Antibody variants against a GAF domain-containing protein

The target is a GAF domain-containing protein from Actinomycetota.

Target sequence (residues written without a prefix): MDERQQLAVEALRNETTLPGLLHAATRELVEVVDGLACTISRVVGDVLIQVAEHARDGRTLVLGHGYLISDFPLTGTALQQAQPKLVSLLDPNPDPREAVLLAELKLDSLLMLPLLGPAGPWGLAEIYVNGRRFDEKDLARAGVVAAAFGERLANLPAPASAR

Starting antibody Fv (heavy chain H: and light chain L:, each numbered sequentially): VH: QVQLVQSGAEVKKPGASVKVSCKASGYTRDYALINWMRQAPGQGLEWMGWILVIDGITKYADKFQGRVTFTLDTSISTAYMELSRLRSDDTAVYYCARTHFRRPGEEYWGQGTLVTVSS VL: DVVMTQSPLSLPVTLGQPASISCRSSQSLVNFFGYTYLHWYLQKPGQSPQLLIYKVSNRVSGVPDRFSGSGSGTDFTLKISRVEAEDVGVYYCMQSYTNPYTFGQGTKLEIK

The predicted pose of the binder on its target:
């Protein structure tokens, strides 16, 4: 685990709230792959709901309010298999639903990264970059951060309530 | 049939805090957001944010970030909105609304809670 | 913030006549999946707002078919084919496309 990965894992371990953890995760995922932007969406049944975002250039990432996982076959596969998936407009035949997303955002490449909780898929991180594809080093680095997220998610203190 | 019942009207001084409750009948834990809105007297509607019922993830409008807190007590099917450091321009009727993700036409509003902030 | 601009702000209508309310957003409300996050609400006198139409044109169950929504991109319209006394109130368009969600100024519909 290199120094940048170790800093990212430590940043997540220091978070004591879910909103803080989500913000740190989006930031650190962008950093470890030298990416441009990241979103995190919560899996609620068969729906994805965007709950966190970060962009290095400060752009607004709008993925909508919520959408059906079944409308995005590759996203569904990533979650079902608990495996990352890659999409790039630099490839000759990218997944058509994800290609529409990339074109709308004016971004070239997407790494879809399942975020696992104790009962299976908890959420999905989507990491973006321009001018290149994601490679095996990017997958490995992002995977370390995703694992740290899942571990910290399971160990968060109970949230404060009105009681 | 889902109903949302909010707590009663409150009168507050500037600098105080207020906590409005929103109790749901007809429990549905999955697929729900609780949105909070307000409406100043004679004015339109302003969105304040939402809370995700399944695990309490919140999204706040930037204008209210740092002053507003949404919480849940799922044991009594109640959502709360607390607004701190009240100003006279926070005088409004505050509404909660429950939205269902899979049935987007199923949206139910509370009756509103008047909060008056005056010296 | 996305600005939602309604026209007209005051709409006196004779019973049985059509009514039309315009809503314009300061930016497109269409996400990359083709969903358009524009909704219409009615607030009757002394009541909480109620959702009438979601995602441009989908009527909520129980809303009469004399209500219809249309539009695309940044320009949207709510139409009432024949106004009835129960239609009196303030109509709002609202976007849930991006934070913060925003409402139009409202259109007060009154019977002449």
């Amino acid at each position: 685990m290199d120094e940048r990965q170790q800093l990212a894992v430590e940043a997540l371990r220091n978070e004591t709230t879910l909103p803080g953890l989500l913000h740190a995760a989006t930031r650190e995922l962008v950093e470890v792959v030298d990416g441009l932007a990241c979103t995190i969406s919560r899996v609620v049944g068969d729906v994805l709901i965007q709950v966190a975002e970060h962009a290095r250039d400060g752009r607004t990432l709008v993925l909508g309010h919520g959408y059906l996982i079944s409308d995005f076959p590759l996203t569904g596969t990533a979650l079902q298999q608990a495996q990352p998936k890659l999409v790039s407009l630099l490839d000759p035949n990218p997944d058509p639903r994800e290609a529409v997303l990339l074109a709308e955002l004016k971004l070239d490449s997407l790494l879809m990264l399942p975020l696992l909780g104790p009962a299976g898929p908890w959420g999905l991180a989507e990491i973006y970059v321009n001018g290149r594809r994601f490679d095996e080093k990017d997958l490995a680095r992002a995977g370390v951060v995703a694992a740290a997220f899942g571990e910290r998610l399971a160990n968060l203190p109970a949230p404060a309530s009105a009681r | 049939q889902v109903q949302l019942v909010q707590s009663g009207a409150e009168v507050k001084k500037p600098g105080a805090s207020v906590k409005v409750s929103c109790k749901a009948s007809g429990y549905t834990r999955d697929y729900a957001l609780i949105n909070w809105m307000r409406q100043a007297p004679g004015q339109g509607l302003e969105w304040m944010g939402w809370i995700l019922v399944i695990d309490g993830i919140t999204k706040y409008a930037d204008k209210f970030q740092g002053r507003v807190t949404f919480t849940l007590d799922t044991s009594i099917s109640t959502a709360y909105m607390e607004l701190s450091r009240l100003r006279s321009d926070d005088t409004a009727v505050y509404y909660c609304a429950r939205t269902h993700f899979r049935r987007p036409g199923e949206e139910y509003w509370g009756q509103g809670t008047l909060v008056t902030v005056s010296s | 913030d996305v600005v939602m601009t309604q026209s007209p702000l005051s709409l006196p209508v004779t019973l049985g006549q059509p009514a039309s309310i315009s809503c314009r957003s300061s930016q497109s409300l269409v996400n990359f999946f083709g969903y358009t996050y524009l909704h219409w609400y009615l607030q009757k006198p002394g009541q909480s707002p109620q959702l009438l139409i979601y995602k441009v044109s989908n009527r909520v169950s129980g809303v009469p078919d004399r209500f219809s929504g249309s539009g695309s991109g940044t320009d949207f319209t709510l139409k009432i084919s024949r106004v009835e006394a129960e239609d009196v109130g303030v109509y709002y368009c609202m976007q849930s496309y991006t934070n913060p969600y925003t409402f139009g100024q409202g259109t007060k519909l009154e019977i002449k």

None of these antibodies has been made or assayed, so every structure and outcome is a computed prediction.

1. In the starting design, the first baseline, H:I57 rests against target residues L18, V51 and W122, and H:F101 against V44 and I49. What does H:I57L + H:F101M do?

Prediction: The variant is inferior by the score and is set aside. The model cannot place it reliably. Both replacements are hydrophobic, which suggests that shape also matters at one or both positions.

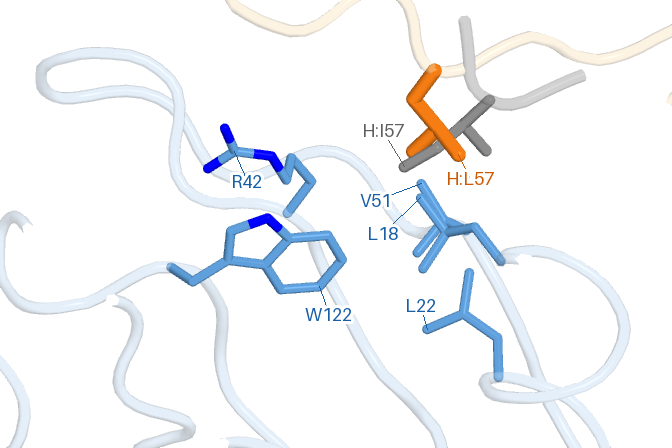
H:I57L near L18, V51 and W122, with the old side chain gray, the new one orange and target residues blue. In every panel, a dashed line is a polar contact in that particular model; the description keeps to bonds found in a majority of the models.

2. H:D55 forms a salt bridge with R42, H:R102 forms another with D46, and L:Y97 touches V62. How does H:D55Y + H:R102Y + L:Y97L fare?

Prediction: It is far less likely to bind, by the model, and the baseline stays. No dependable pose emerges. Neutral tyrosine cannot preserve either charge pair, a plausible cause, although the light-chain mutation may contribute.

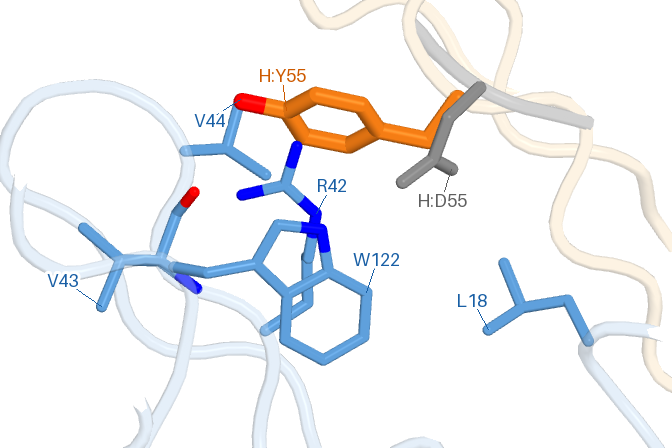
H:D55Y overlaid on the baseline pose, near L18, R42 and V44.

3. L:Y101 lies against H65 and hydrogen-bonds to it, while L:Y97 meets V62. What follows from L:Y97F + L:Y101N?

Prediction: The score is about level, so the baseline is kept. L:F97 retains V62 and adds G64, L:N101 makes no lasting contact, and the hydrogen bond from L:Y35 to D71 disappears. The gains may offset the losses, or these hydrogen bonds may count for little.

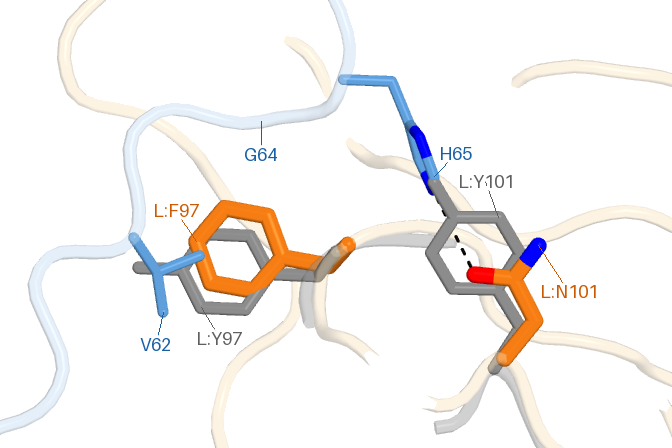
L:Y97F + L:Y101N beside V62, G64 and H65.

4. L:N31, in CDR-L1, only grazes L63 and G64 in a target loop. What is the effect of L:N31D?

Prediction: The modelled interface improves greatly, and this variant becomes the baseline. L:D31 merely brushes V62 and Y67. Elsewhere, H:R102 gains V47, L:F32 gains L105 but loses F72, and H:K19 hydrogen-bonds to the backbone of R163, while L:Y35 loses its bond to D71. The gain belongs to this single mutation, yet its own contacts do not explain it. The new negative charge may shift how the antibody sits.

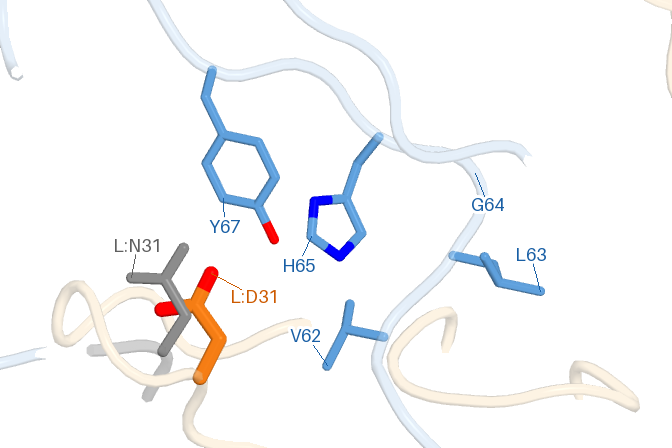
L:N31D beside V62, L63, G64 and Y67.

5. H:L52 leans on R42, and L:F32 lies against L101, E104 and L105 along a target helix. How does H:L52I + L:F32W compare?

Prediction: By the score it is far inferior, and it is dropped. There is no trustworthy pose to inspect. Tryptophan may be too bulky beside the helix, or isoleucine, which branches closer to the backbone than leucine, may fit poorly against R42.

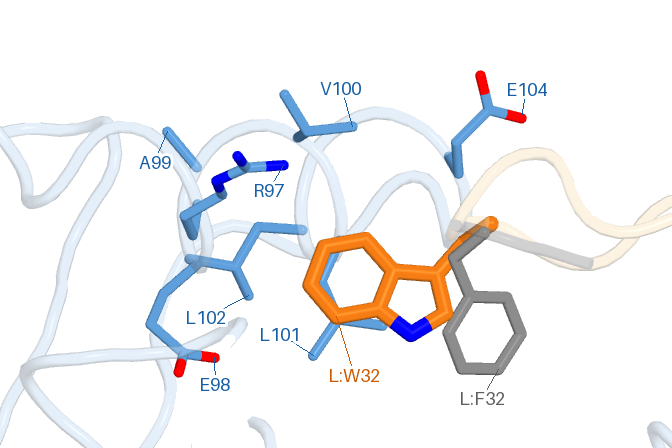
L:F32W overlaid on the baseline pose, near V100, L101 and E104.

6. H:F101, in CDR-H3, now covers V44, V47 and I49 on the target's strands, while L:F32 meets L101, E104 and L105. What happens with H:F101G + L:F32V?

Prediction: The modelled interface deteriorates sharply, leaving the baseline in place. The model settles on no clear arrangement. Glycine would leave the hydrophobic strand patch uncovered and loosen the loop, but this trial cannot separate its effect from that of valine.

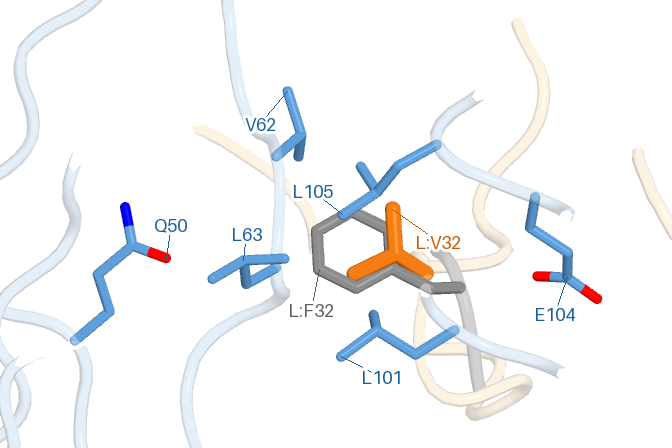
L:F32V with L63, L101, E104 and L105.

7. H:Y31 contacts V44 and V47 and hydrogen-bonds to D46, and L:F33 sits against Y67 and F72. What does H:Y31R + L:F33V bring?

Prediction: Binding is much less likely, by the model, and neither mutation is kept. The pose is uncertain. Each site loses an aromatic ring, and the long, positive arginine may be hard to accommodate near V44 and R42.

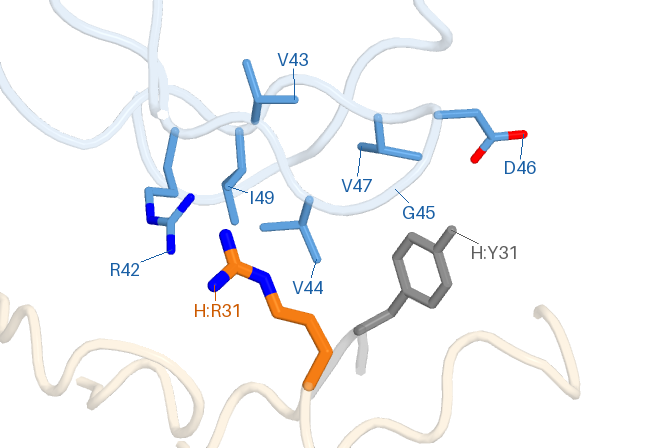
H:Y31R overlaid on the baseline pose, near R42, V44, D46 and V47.

8. In CDR-H1, H:D30 lightly touches V44, and H:L33 just reaches I49 and G64. What comes of H:D30G + H:L33I?

Prediction: The pair is far inferior by the score and is discarded. No reliable pose results, and such faint original contacts do not account for the drop. Glycine's flexibility or isoleucine's branching might disturb the shape of the loop.

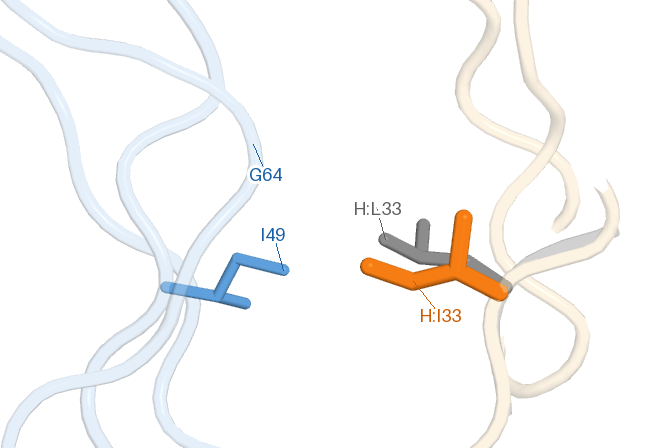
H:L33I overlaid on the baseline pose, near I49 and G64.

9. H:Y31 engages V44, D46 and V47, L:Y37 rests on H65, and L:Y97 on V62. Where does H:Y31S + L:Y37T + L:Y97I stand?

Prediction: The modelled interface deteriorates severely, so the baseline holds. The variant cannot be positioned with confidence. Exchanging three tyrosines for smaller residues probably removes too much packing surface, though the share of each is unknown.

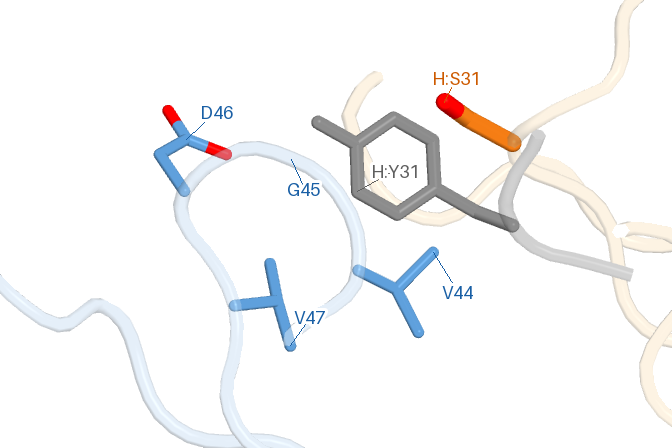
H:Y31S with V44, G45, D46 and V47.

10. H:Y31 hydrogen-bonds to D46 beside V44 and V47, H:D55 pairs with R42 and touches L18, and L:Y37 meets H65. How does H:Y31F + H:D55S + L:Y37F perform?

Prediction: The model rates it far less likely to bind, and it is not carried forward. Its placement is unresolved. Both rings survive, so the likely costs are the missing tyrosine hydroxyls, the lost charge opposite R42, or both.

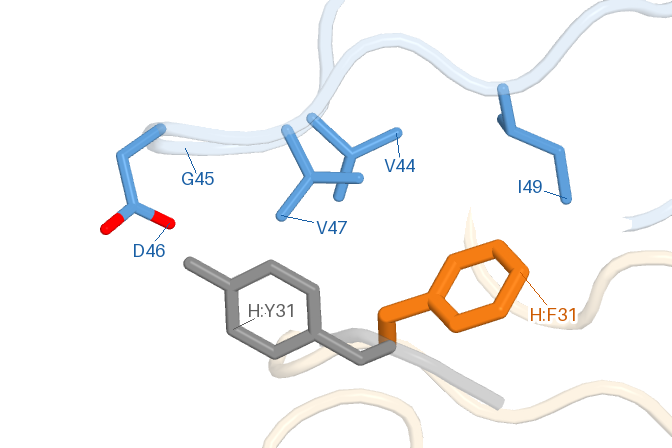
H:Y31F overlaid on the baseline pose, near V44, D46 and V47.

11. L:F33 contacts Y67 and F72, whereas L:N99, in CDR-L3, has no consistent partner on the target. What results from L:F33V + L:N99L?

Prediction: This variant is superior by the score and becomes the baseline. L:V33 lies against D71 and F72, and L:L99 reaches G64. H:W50 gains I49, L:D31 gains H65, and L:Y35 recovers its hydrogen bond to D71. Meanwhile H:Y31 loses D46 and V47, and H:I54 loses V44. Closer packing along the target loop may outweigh those losses. L:F33V also appears in trial 7, so that drop probably reflects H:Y31R or the absence of L:N99L.

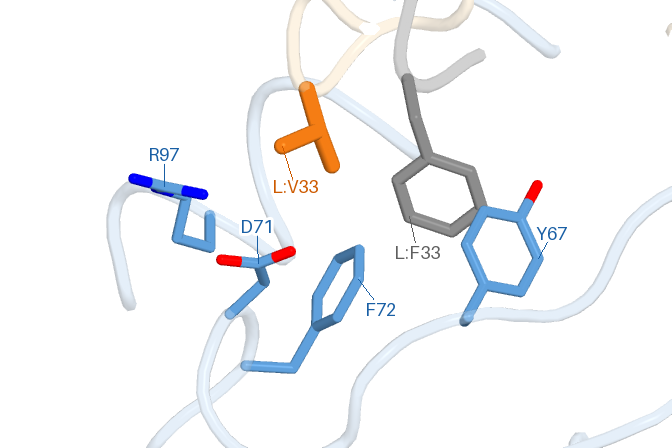
L:F33V beside Y67, D71 and F72.

12. H:Y31 now sits on V44 and G45, and L:F32 on Y67, F72 and L101. What does H:Y31E + L:F32V do?

Prediction: The modelled interface improves, and both mutations join the baseline. H:E31 keeps V44, and L:V32 fits among F72, V100, L101 and E104, although L:Y35 again loses its bond to D71. Compact valine may suit the helix face, and glutamate may benefit from the positive R42 nearby, though no salt bridge to it appears. The result also points to H:F101G as the likelier problem in trial 6, although the baseline differs.

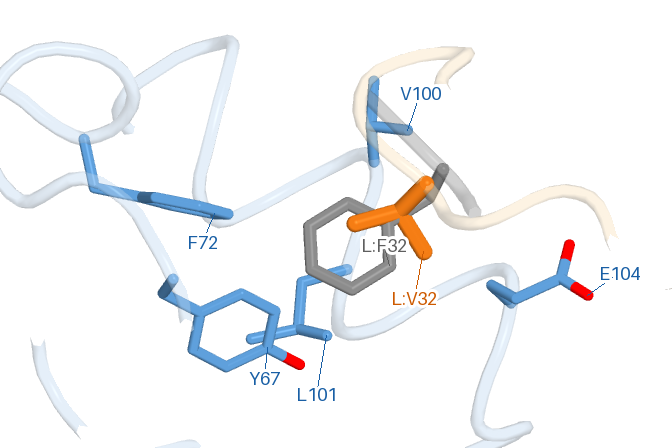
L:F32V among F72, V100, L101 and E104.

13. H:D55 still pairs with R42, while H:R102 pairs with D46 and lies along V47 and L68. How does H:D55N + H:R102I fare?

Prediction: It is much less likely to bind, by the model, and the baseline is unchanged. No convincing pose is found. Asparagine keeps roughly the shape of aspartate and isoleucine offers nonpolar surface, but neither is charged. As in trial 2, at least one of the salt bridges seems important.

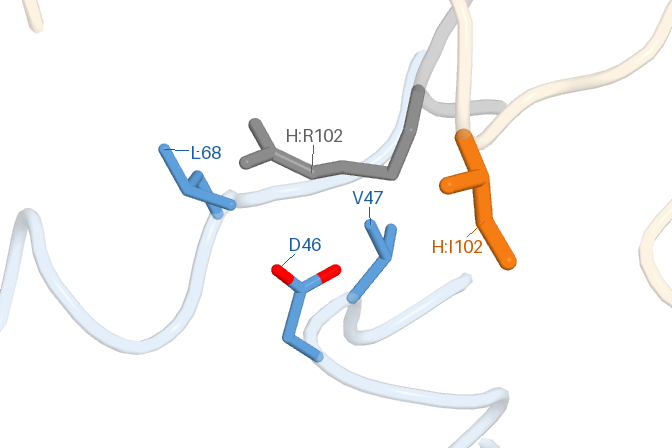
H:R102I overlaid on the baseline pose, near D46, V47 and L68.

14. H:R29 makes no sustained target contact, H:F101 covers V44 and I49, and L:L99 touches V62 and G64. What follows from H:R29S + H:F101I + L:L99F?

Prediction: Binding is more likely, by the model, and all three mutations enter the baseline. H:S29 also lacks a steady contact, H:I101 spans V44, V47 and I49, and L:F99 extends across V62, L63 and G64. H:R102 adds G45 and L:Y35 regains D71, while H:K59 loses V51 and its salt bridge with E53. Fuller hydrophobic coverage of the strands and loop is a plausible reason, but no single mutation can be credited.

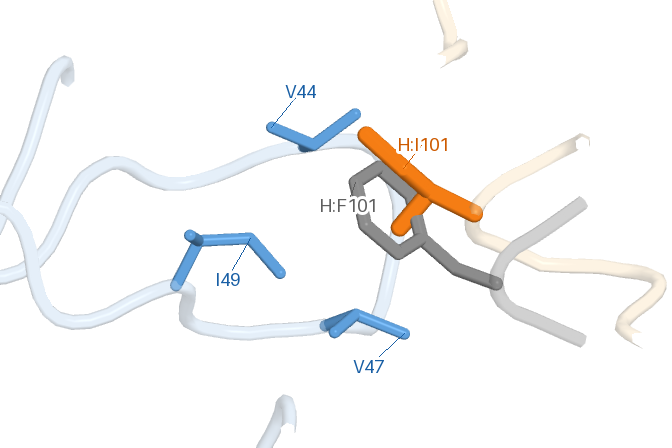
H:F101I against V44, V47 and I49.

15. H:D55 meets L18 and pairs with R42, H:I101 covers V44, V47 and I49, and L:V33 touches D71 and F72. What is the effect of H:D55I + H:I101T + L:V33F?

Prediction: The variant is far inferior by the score, and the baseline stands. The model gives it no dependable position. Isoleucine removes the charge facing R42, threonine brings a hydroxyl to a nonpolar patch, and phenylalanine may no longer fit the altered CDR-L1. Any of these could be responsible.

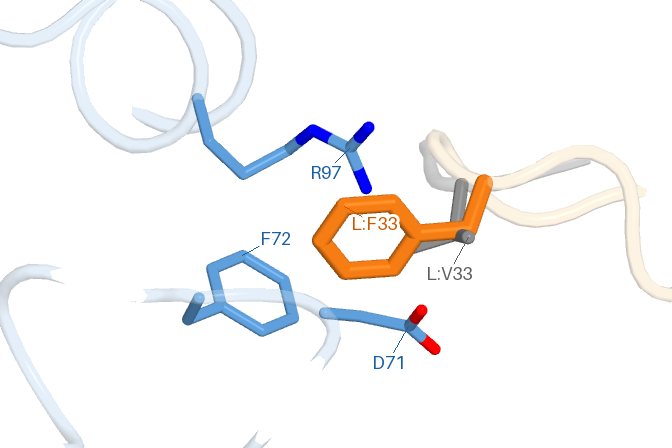
L:V33F overlaid on the baseline pose, near D71, F72 and R97.

The best design overall comes from trial 14. It carries H:R29S + H:Y31E + H:F101I + L:N31D + L:F32V + L:F33V + L:N99F, is far superior to the start by the score, and has a confidently modelled interface.

Final sequence: VH: QVQLVQSGAEVKKPGASVKVSCKASGYTSDEALINWMRQAPGQGLEWMGWILVIDGITKYADKFQGRVTFTLDTSISTAYMELSRLRSDDTAVYYCARTHIRRPGEEYWGQGTLVTVSS VL: DVVMTQSPLSLPVTLGQPASISCRSSQSLVDVVGYTYLHWYLQKPGQSPQLLIYKVSNRVSGVPDRFSGSGSGTDFTLKISRVEAEDVGVYYCMQSYTFPYTFGQGTKLEIK

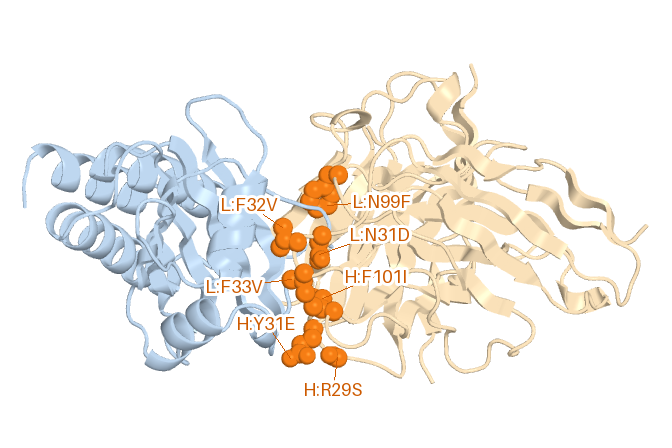
The final complex, with the target pale blue, the antibody pale orange and side chains that differ from the start as orange spheres.

On the heavy chain, the predictions favor hydrophobic packing flanked by charge pairs. H:I101 covers the target's V44, V47 and I49, helped by H:W50 at I49, while H:I57 meets L18, L22 and V51. Acidic H:D55 pairs with R42, on which H:L52 also rests, and basic H:R102 pairs with D46. Glutamate is accommodated at H:31, beside V44.

On the light chain, they favor aspartate at L:31, the only mutation whose benefit is isolated. Compact valines at L:32 and L:33 suit the surface around F72, with L:V32 reaching the helix at L101 and E104. A sizeable hydrophobic residue at L:99 covers the loop from V62 to G64. Tyrosines at L:35, L:37, L:97 and L:101 add packing and hydrogen bonds around G64, H65 and D71, though the last two show some tolerance for change.

The predictions argue against neutralizing H:D55 or H:R102, putting glycine or a polar residue at H:101, enlarging L:32 to tryptophan, or shrinking several interface tyrosines at once. Even swaps between leucine and isoleucine at H:33, H:52 and H:57 deserve caution. Each of these warnings rests on combined mutations, so the cost of any one substitution remains an inference.